# Fitting a minibinder to a glyoxalase-like protein

How does a binder cover exposed greasy side chains while accommodating the charged and polar groups between them? That is the problem posed by this site on a glyoxalase-like domain-containing protein from Actinomycetota, where tryptophans and a phenylalanine lie among acidic residues.

Target sequence: MGFQVTIDVADPHAQARFWAAALGYDIEDHSNAIREILDQGFVSEDDVVDIDGRLHWRVAAAIRHPDDTDRNPLDDPAPRRLLFWQVSEAKRSKNRIHLDLNVGPDRLDDEVARLTALGATELYRVDEPHSNHVTLADPEGNEFCIQ

Starting minibinder, 68 residues: RVTLEDLLSSLEKLFDKNPDFFSNMSDDELTDFAETLTFFHFASDSSEERNKKAREILDALKEFKKQQ

Predicted starting complex, target first:
């Protein structure tokens, strides 16, 4: 049994950019397929967006671990992948699930600086003899921890 | 709402009108096309049902390519 994480977001492409940079994952690029699907009339122009000369679906984006790019997607239980779906409902309360990113204790301050430069917000820190982590929010306010 | 049968029919018509459309696509490009088309049209399906439909589309595209 495998699993994949799906995150409901307001802006799937902005979220994919943030999390790809944060995790060192690749943004999935289906531009050639989407262009042929569009040109042959299977979808409308309203279903696609152009980002830096590449076509994407307007309402969804995905990122995957770079080592997973050679797998046949039709044969797979889930690769290491995050899927971002556009929703109209805004976040109103603390999330009940969050990611913990393992960066190592010597890297915490450098990673906080890097992630906040990417658009995260530092929320608070815990610095105890047996627990050393920082809680941040992503650009849409989704909480996550580095440790 | 588009069905799998509608998509397969449309792809057969595309092949009949322009057989060269698929002839220059590698197996990886055909797989990406089938998966990408299925993701868009059947986004509310389970992953299992989408993969089954993408497999049917891919098999049809490979069959069209063999007929060239």
């Amino acid at each position: 049994m495998g699993f994949q994480v799906t995150i409901d977001v307001a802006d799937p492409h902005a979220q994919a950019r943030f999390w790809a940079a944060a995790l060192g994952y690749d943004i999935e690029d289906h531009s050639n397929a989407i262009r042929e699907i569009l040109d042959q009339g299977f979808v409308s122009e309203d279903d696609v967006v152009d980002i830096d000369g590449r076509l994407h679906w307007r309402v969804a984006a995905a990122i995957r671990h770079p080592d997973d790019t050679d797998r046949n997607p039709l044969d797979d239980p889930a690769p290491r992948r995050l899927l971002f779906w556009q929703v109209s409902e805004a976040k109103r309360s603390k999330n009940r699930i969050h990611l913990d990113l393992n960066v190592g204790p010597d890297r915490l301050d450098d990673e906080v600086a890097r992630l906040t430069a990417l658009g995260a917000t530092e929320l608070y820190r815990v610095d105890e003899p047996h627990s050393n982590h920082v809680t941040l929010a992503d650009p849409e306010g989704n909480e996550f921890c580095i440790q | 709402r588009v069905t799998l049968e509608d998509l397969l029919s449309s792809l057969e018509k595309l092949f009949d009108k322009n057989p060269d459309f698929f002839s220059n696509m590698s197996d990886d490009e055909l797989t990406d096309f089938a998966e990408t088309l299925t993701f868009f049209h059947f986004a509310s399906d389970s992953s299992e049902e989408r993969n089954k439909k993408a497999r049917e589309i891919l098999d049809a595209l490979k069959e069209f390519k063999k007929q060239q």

Binder helix 3 runs across the site, while helix 1 meets target Q40 and F42, and helix 4 meets the loop carrying target L74. Each trial modifies the parent, meaning the best design so far, and substitutions carry forward only where stated. All structures and binding effects here are computed rather than measured, and may be mistaken.

## The central helix and its flanks

Problem: What do L7→F in helix 1 and L58→Y in helix 4 do together?

Solution: The pair ranks far worse. In the parent, L7 rests against target F42 and L58 grazes target L74. The variant cannot be placed reliably, so crowding by the larger rings is only a guess.

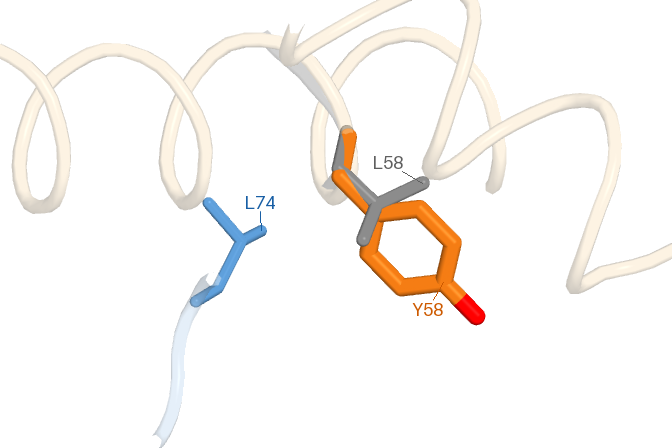
L58→Y near target L74, overlaid on the parent's pose, with the old side chain gray, the new one orange and the target blue. Each close-up shows one of several predicted models, with close polar atoms joined by dashes; the text counts only contacts that most of the models share.

Problem: How does the binder respond to F33→A in helix 3 with R55→Q in helix 4?

Solution: Computed binding drops sharply, and no dependable pose emerges. The substitutions remove a ring lying against target E36 and I37 and a charge paired with target D75. Either loss could matter.

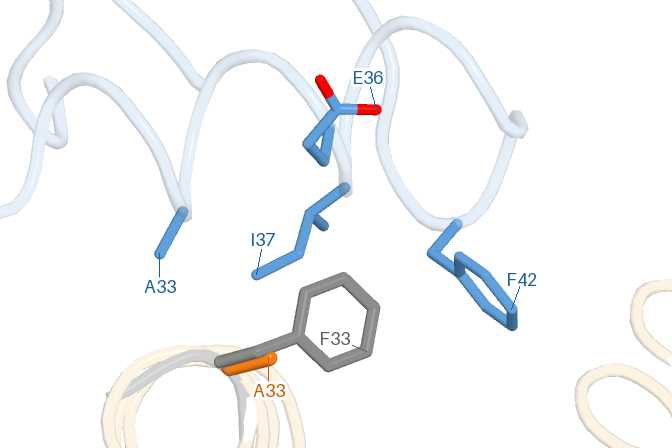
F33→A on the parent's pose, beside target A33, E36, I37 and F42.

Problem: What about D32→E and E35→K in helix 3, plus A54→L in helix 4?

Solution: This trial greatly underperforms in silico. The parent's D32 hydrogen-bonds to target H30, while its E35 and A54 touch target P73 and L74, respectively. The variant's placement is too uncertain to show what replaces those contacts.

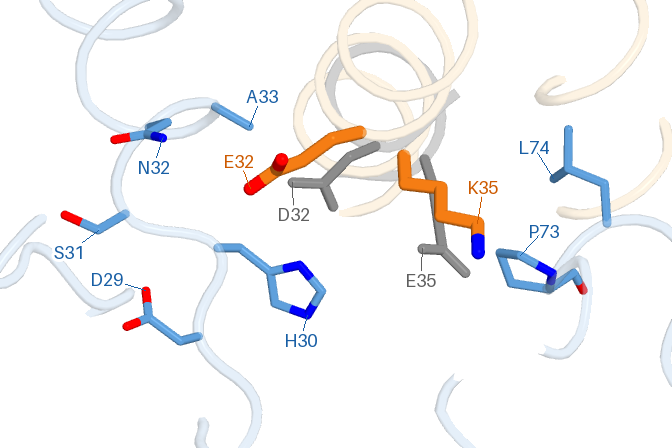
D32→E and E35→K on the parent's pose, with target H30, A33, P73 and L74.

## Around the target's helix and F42

Problem: Does L11→M in helix 1 make a difference?

Solution: The ranking hardly moves, and the parent keeps leucine. Both side chains lean on target F42, suggesting that either long hydrophobic residue can serve.

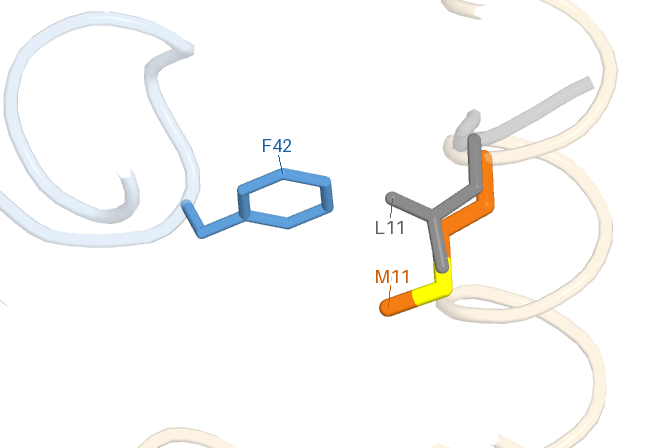
L11→M beside target F42.

Problem: What happens when F33→Y adds a hydroxyl to helix 3?

Solution: Computed binding goes up, and this becomes the parent. The ring still lies against target E36 and I37, and now also hydrogen-bonds to target Q40. Tyrosine seems to suit a spot where a greasy surface borders a polar amide.

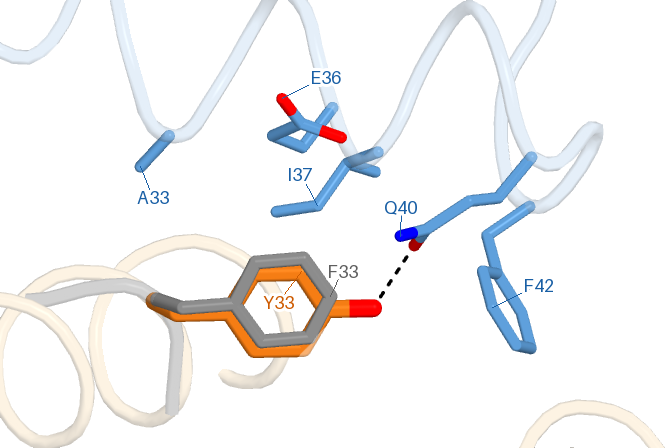
F33→Y among target A33, E36, I37, Q40 and F42.

Problem: How do L37→I in helix 3 and N51→D in helix 4 fare?

Solution: They are computed to be strongly unfavorable. The new isoleucine still touches target I37 and F42, but binder D51 only brushes target L74, where asparagine packed. Binder F40 also loses target I34, I37 and V48. Altered branching or the added charge could be responsible.

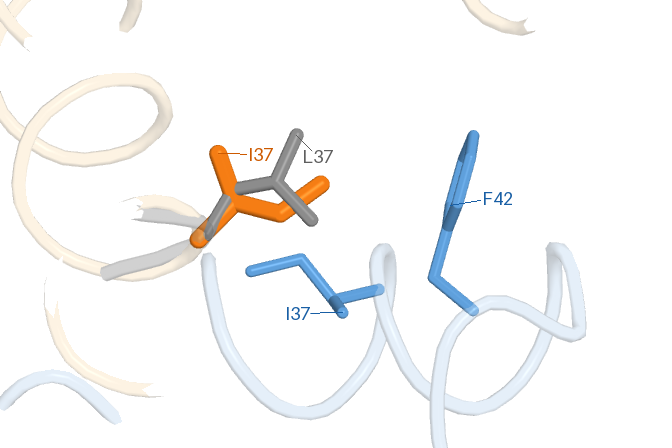
Binder L37→I beside target I37 and F42.

Problem: What follows from L11→V, H41→Y and A54→M, in helices 1, 3 and 4?

Solution: The design ranks worse. Binder Y41 keeps the hydrogen bond to target F42's backbone, but the shorter V11 scarcely reaches that residue. Binder M54 spreads from target L74 onto P73, while binder T31 loses both. The added packing may not repay the losses.

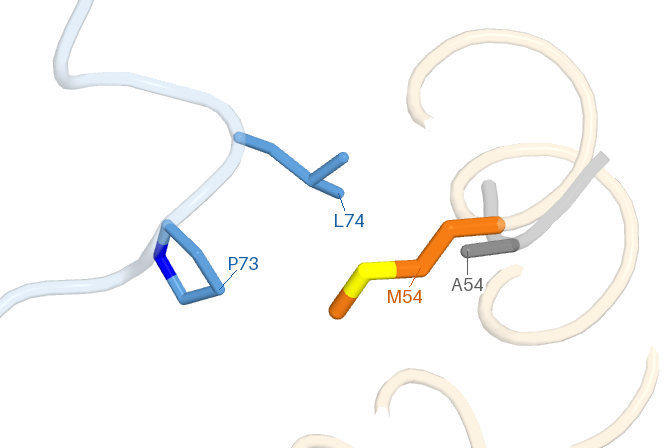
A54→M beside target P73 and L74.

## The face spanning target H30, Q40 and W57

Problem: What does one extra methylene in helix 3, D32→E, do alone?

Solution: Predicted binding falls steeply. Glutamate keeps the hydrogen bond to target H30 and packs against target H30 and A33, so its own contacts do not explain the result. Elsewhere, binder Y33 loses target E36 and binder E35 loses target L74, hinting that the helix shifts.

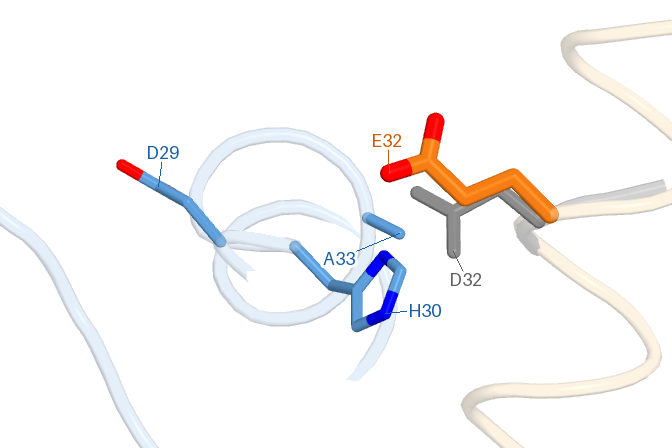
D32→E with target D29, H30 and A33.

Problem: How does L14→K in helix 1 combine with Y33→M and F40→Y in helix 3?

Solution: The combination ranks far worse and has no trustworthy pose. In the parent, L14 and Y33 meet target Q40, and F40 nestles among target residues including V43 and W57. Losing Y33's hydrogen bond or burying a new polar group might be costly.

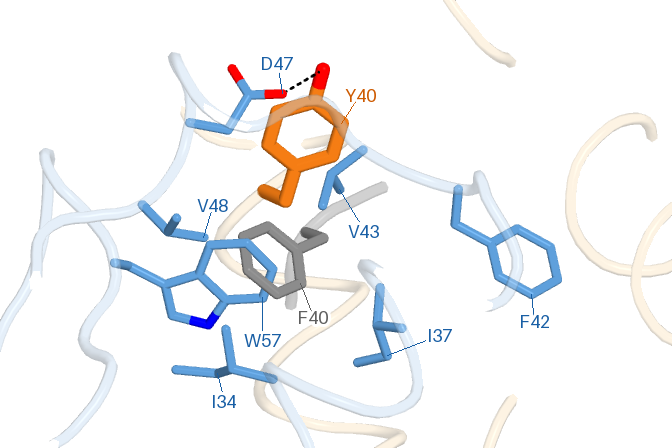
F40→Y among target I34, I37, F42, V43, D47, V48 and W57.

Problem: What comes of changing two neighbors in helix 3, E35→D and T36→Q?

Solution: The variant outperforms the parent by a wide margin in silico and replaces it. Binder D35 retains the contacts with target P73 and L74. Where threonine touched target A33 and I37, Q36 lies against target H30 and A33 and hydrogen-bonds to target W57. Its long reach and amide are a plausible explanation, although neither substitution is tested alone.

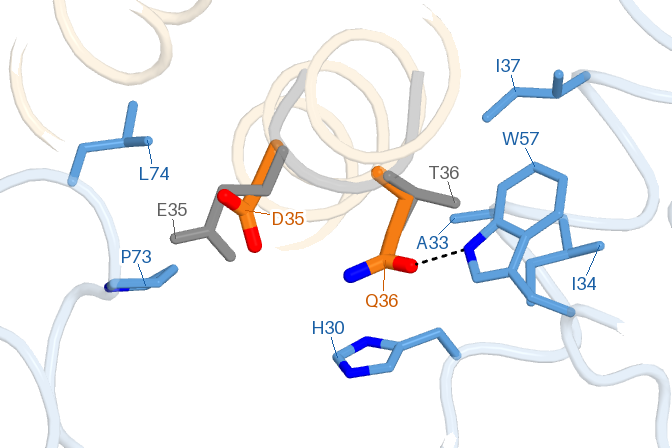
T36→Q and E35→D with target H30, A33, I37, W57, P73 and L74.

Problem: Does shortening a helix 1 side chain through L14→V matter?

Solution: Computed binding is essentially unchanged, so leucine stays. Valine maintains the contact with target Q40 and adds one with target F42, to no evident benefit.

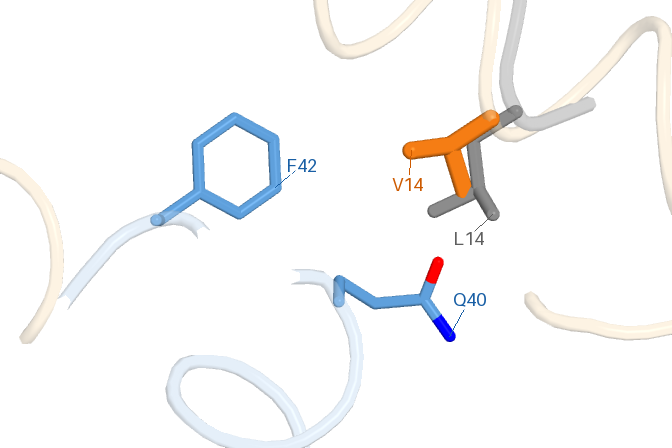
L14→V beside target Q40 and F42.

Problem: What if helix 3 takes Y33→H, F39→L and F40→H?

Solution: It ranks far worse. Binder H33 still hydrogen-bonds to target Q40 but loses target E36. Binder L39 keeps target W85 while giving up W57 and A60, and binder H40 keeps target V43, D47 and W57. Smaller or more polar side chains probably cover this largely hydrophobic patch less well.

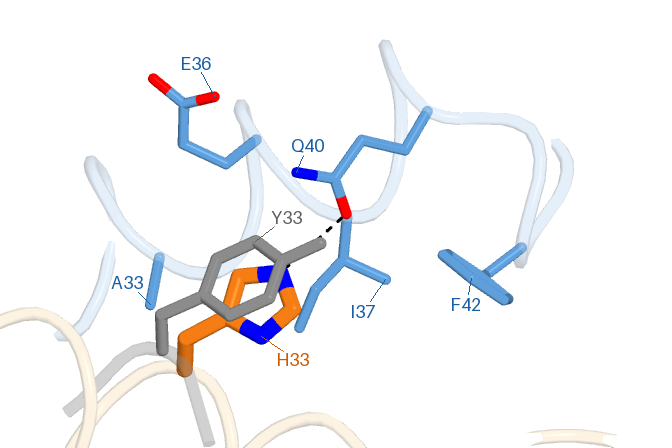
Y33→H among target A33, E36, I37, Q40 and F42.

Problem: Where do Q36→K and L37→V in helix 3, with L58→V in helix 4, leave the design?

Solution: It underperforms badly in silico, with no convincing placement. Lysine cannot accept a hydrogen bond from target W57 as glutamine can, and binder V37 has less reach toward target I37 and F42. Both are suspects, whereas the parent's L58 only skims target L74.

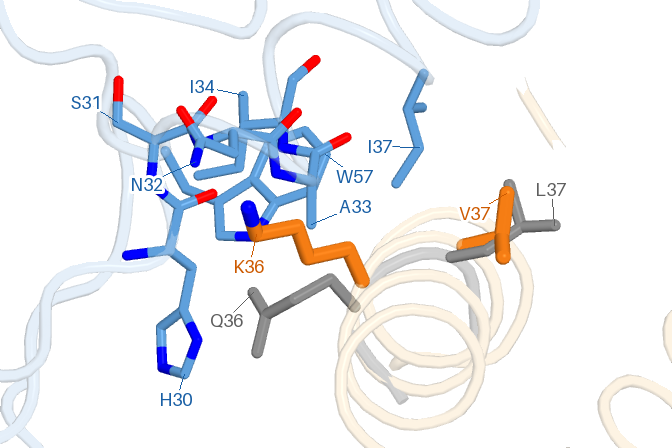
Q36→K and L37→V on the parent's pose, near target H30, A33, I37 and W57.

Problem: And if L37→V comes with Q36→N, plus A43→Y in the loop after helix 3?

Solution: This set is computed to be highly unfavorable. Binder N36 hydrogen-bonds to target H30 and W57, and Y43, like alanine, touches target W85. However, N36 loses target A33, V37 loses target F42, and binder H41 loses its bond to that residue's backbone. Bonding to target W57 is apparently not enough.

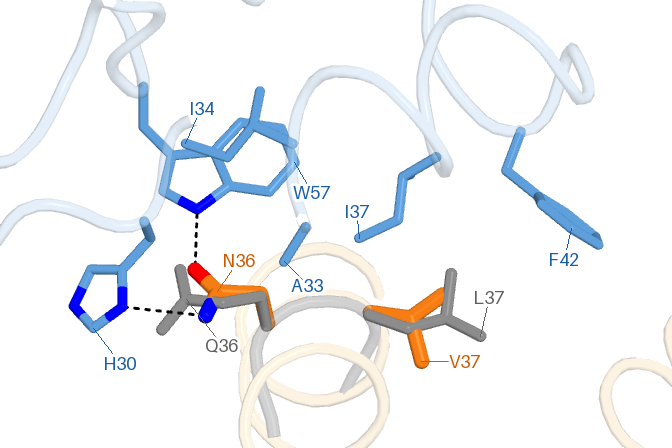
Q36→N and L37→V with target H30, A33, I37, F42 and W57.

## The rim of the interface

Problem: What is the effect of adding positive charge through M25→K in a loop, D28→K in helix 3 and S47→R in helix 4?

Solution: The design ranks better, and all three enter the parent. None of the old residues holds a lasting target contact. Now K25 and K28 form salt bridges with target E36 and D70, respectively, and R47 hydrogen-bonds to target P73's backbone. Together these seem to outweigh R47's proximity to positively charged target R81 and the loss of binder R55's bridge to target D75.

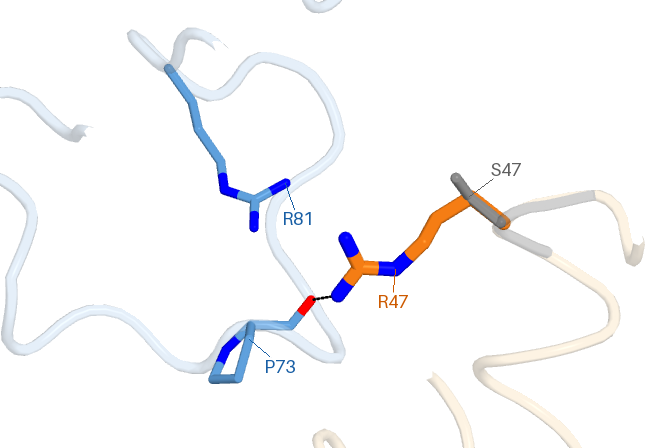
S47→R near target P73 and R81.

Problem: How do L11→K in helix 1 and the loop substitution A43→L perform?

Solution: Computed binding goes down a long way. Binder L43 still touches target W85, but K11 abandons target F42, and K25 loses its bridge to target E36. A charge may be ill suited to covering that ring, though the bulkier L43 could contribute.

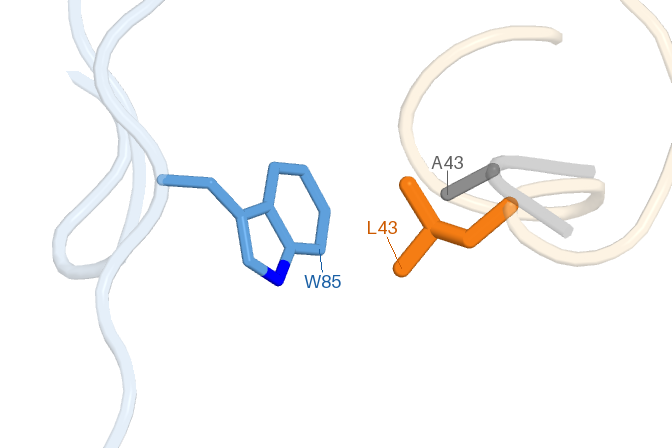
A43→L beside target W85.

Problem: What does N51→I in helix 4 change?

Solution: It ranks level with the parent, which keeps asparagine. Isoleucine still touches target L74 but cannot hydrogen-bond to its backbone. Meanwhile, binder R55 regains its bridge to target D75 and binder R47 bonds to target D76's backbone, perhaps compensating.

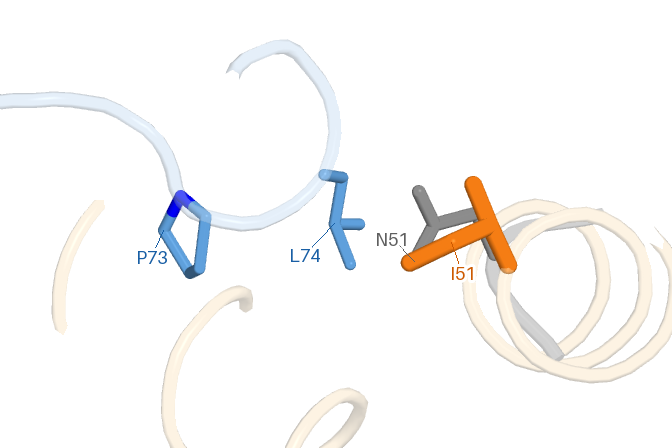
N51→I beside target P73 and L74.

## What this target wants from a binder

The best design carries M25→K, D28→K, F33→Y, E35→D, T36→Q and S47→R. It ranks far better than the start, and its interface is predicted with confidence.

Final sequence: RVTLEDLLSSLEKLFDKNPDFFSNKSDKELTDYADQLTFFHFASDSREERNKKAREILDALKEFKKQQ

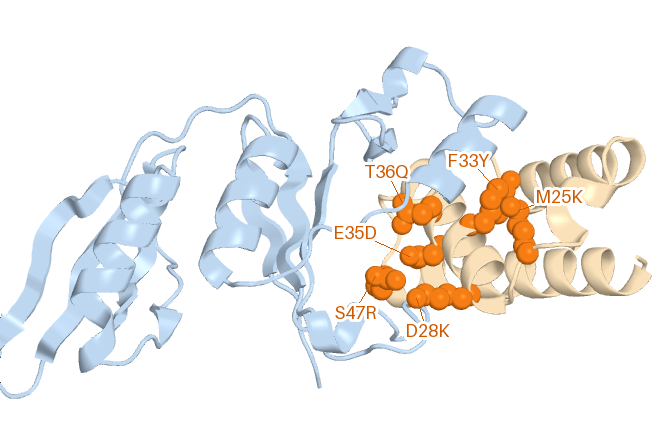
The final complex, with the target pale blue, the binder pale orange and side chains that differ from the start as orange spheres.

The predictions favor a hydrophobic center. Binder L7, L11 and L37 cover target F42, while binder F39 and F40 cover the patch around target W57. Methionine is tolerated at binder position 11, as are valine at 14 and isoleucine at 51.

Around that center, they favor polar groups with suitable reach: binder D32 for target H30, Y33 for target Q40, and Q36 for target W57, accompanied by D35 against target P73 and L74. At the rim, they favor binder K25, K28 and R47 as a set, with the lysines facing target acids.

The clearest thing to avoid is glutamate at binder position 32, which is computed to be strongly unfavorable by itself. Other warnings come from combined substitutions and are less certain: a short or charged residue at binder position 11, valine or isoleucine at 37, bulk at 43, and trading away the large rings at 33, 39 and 40.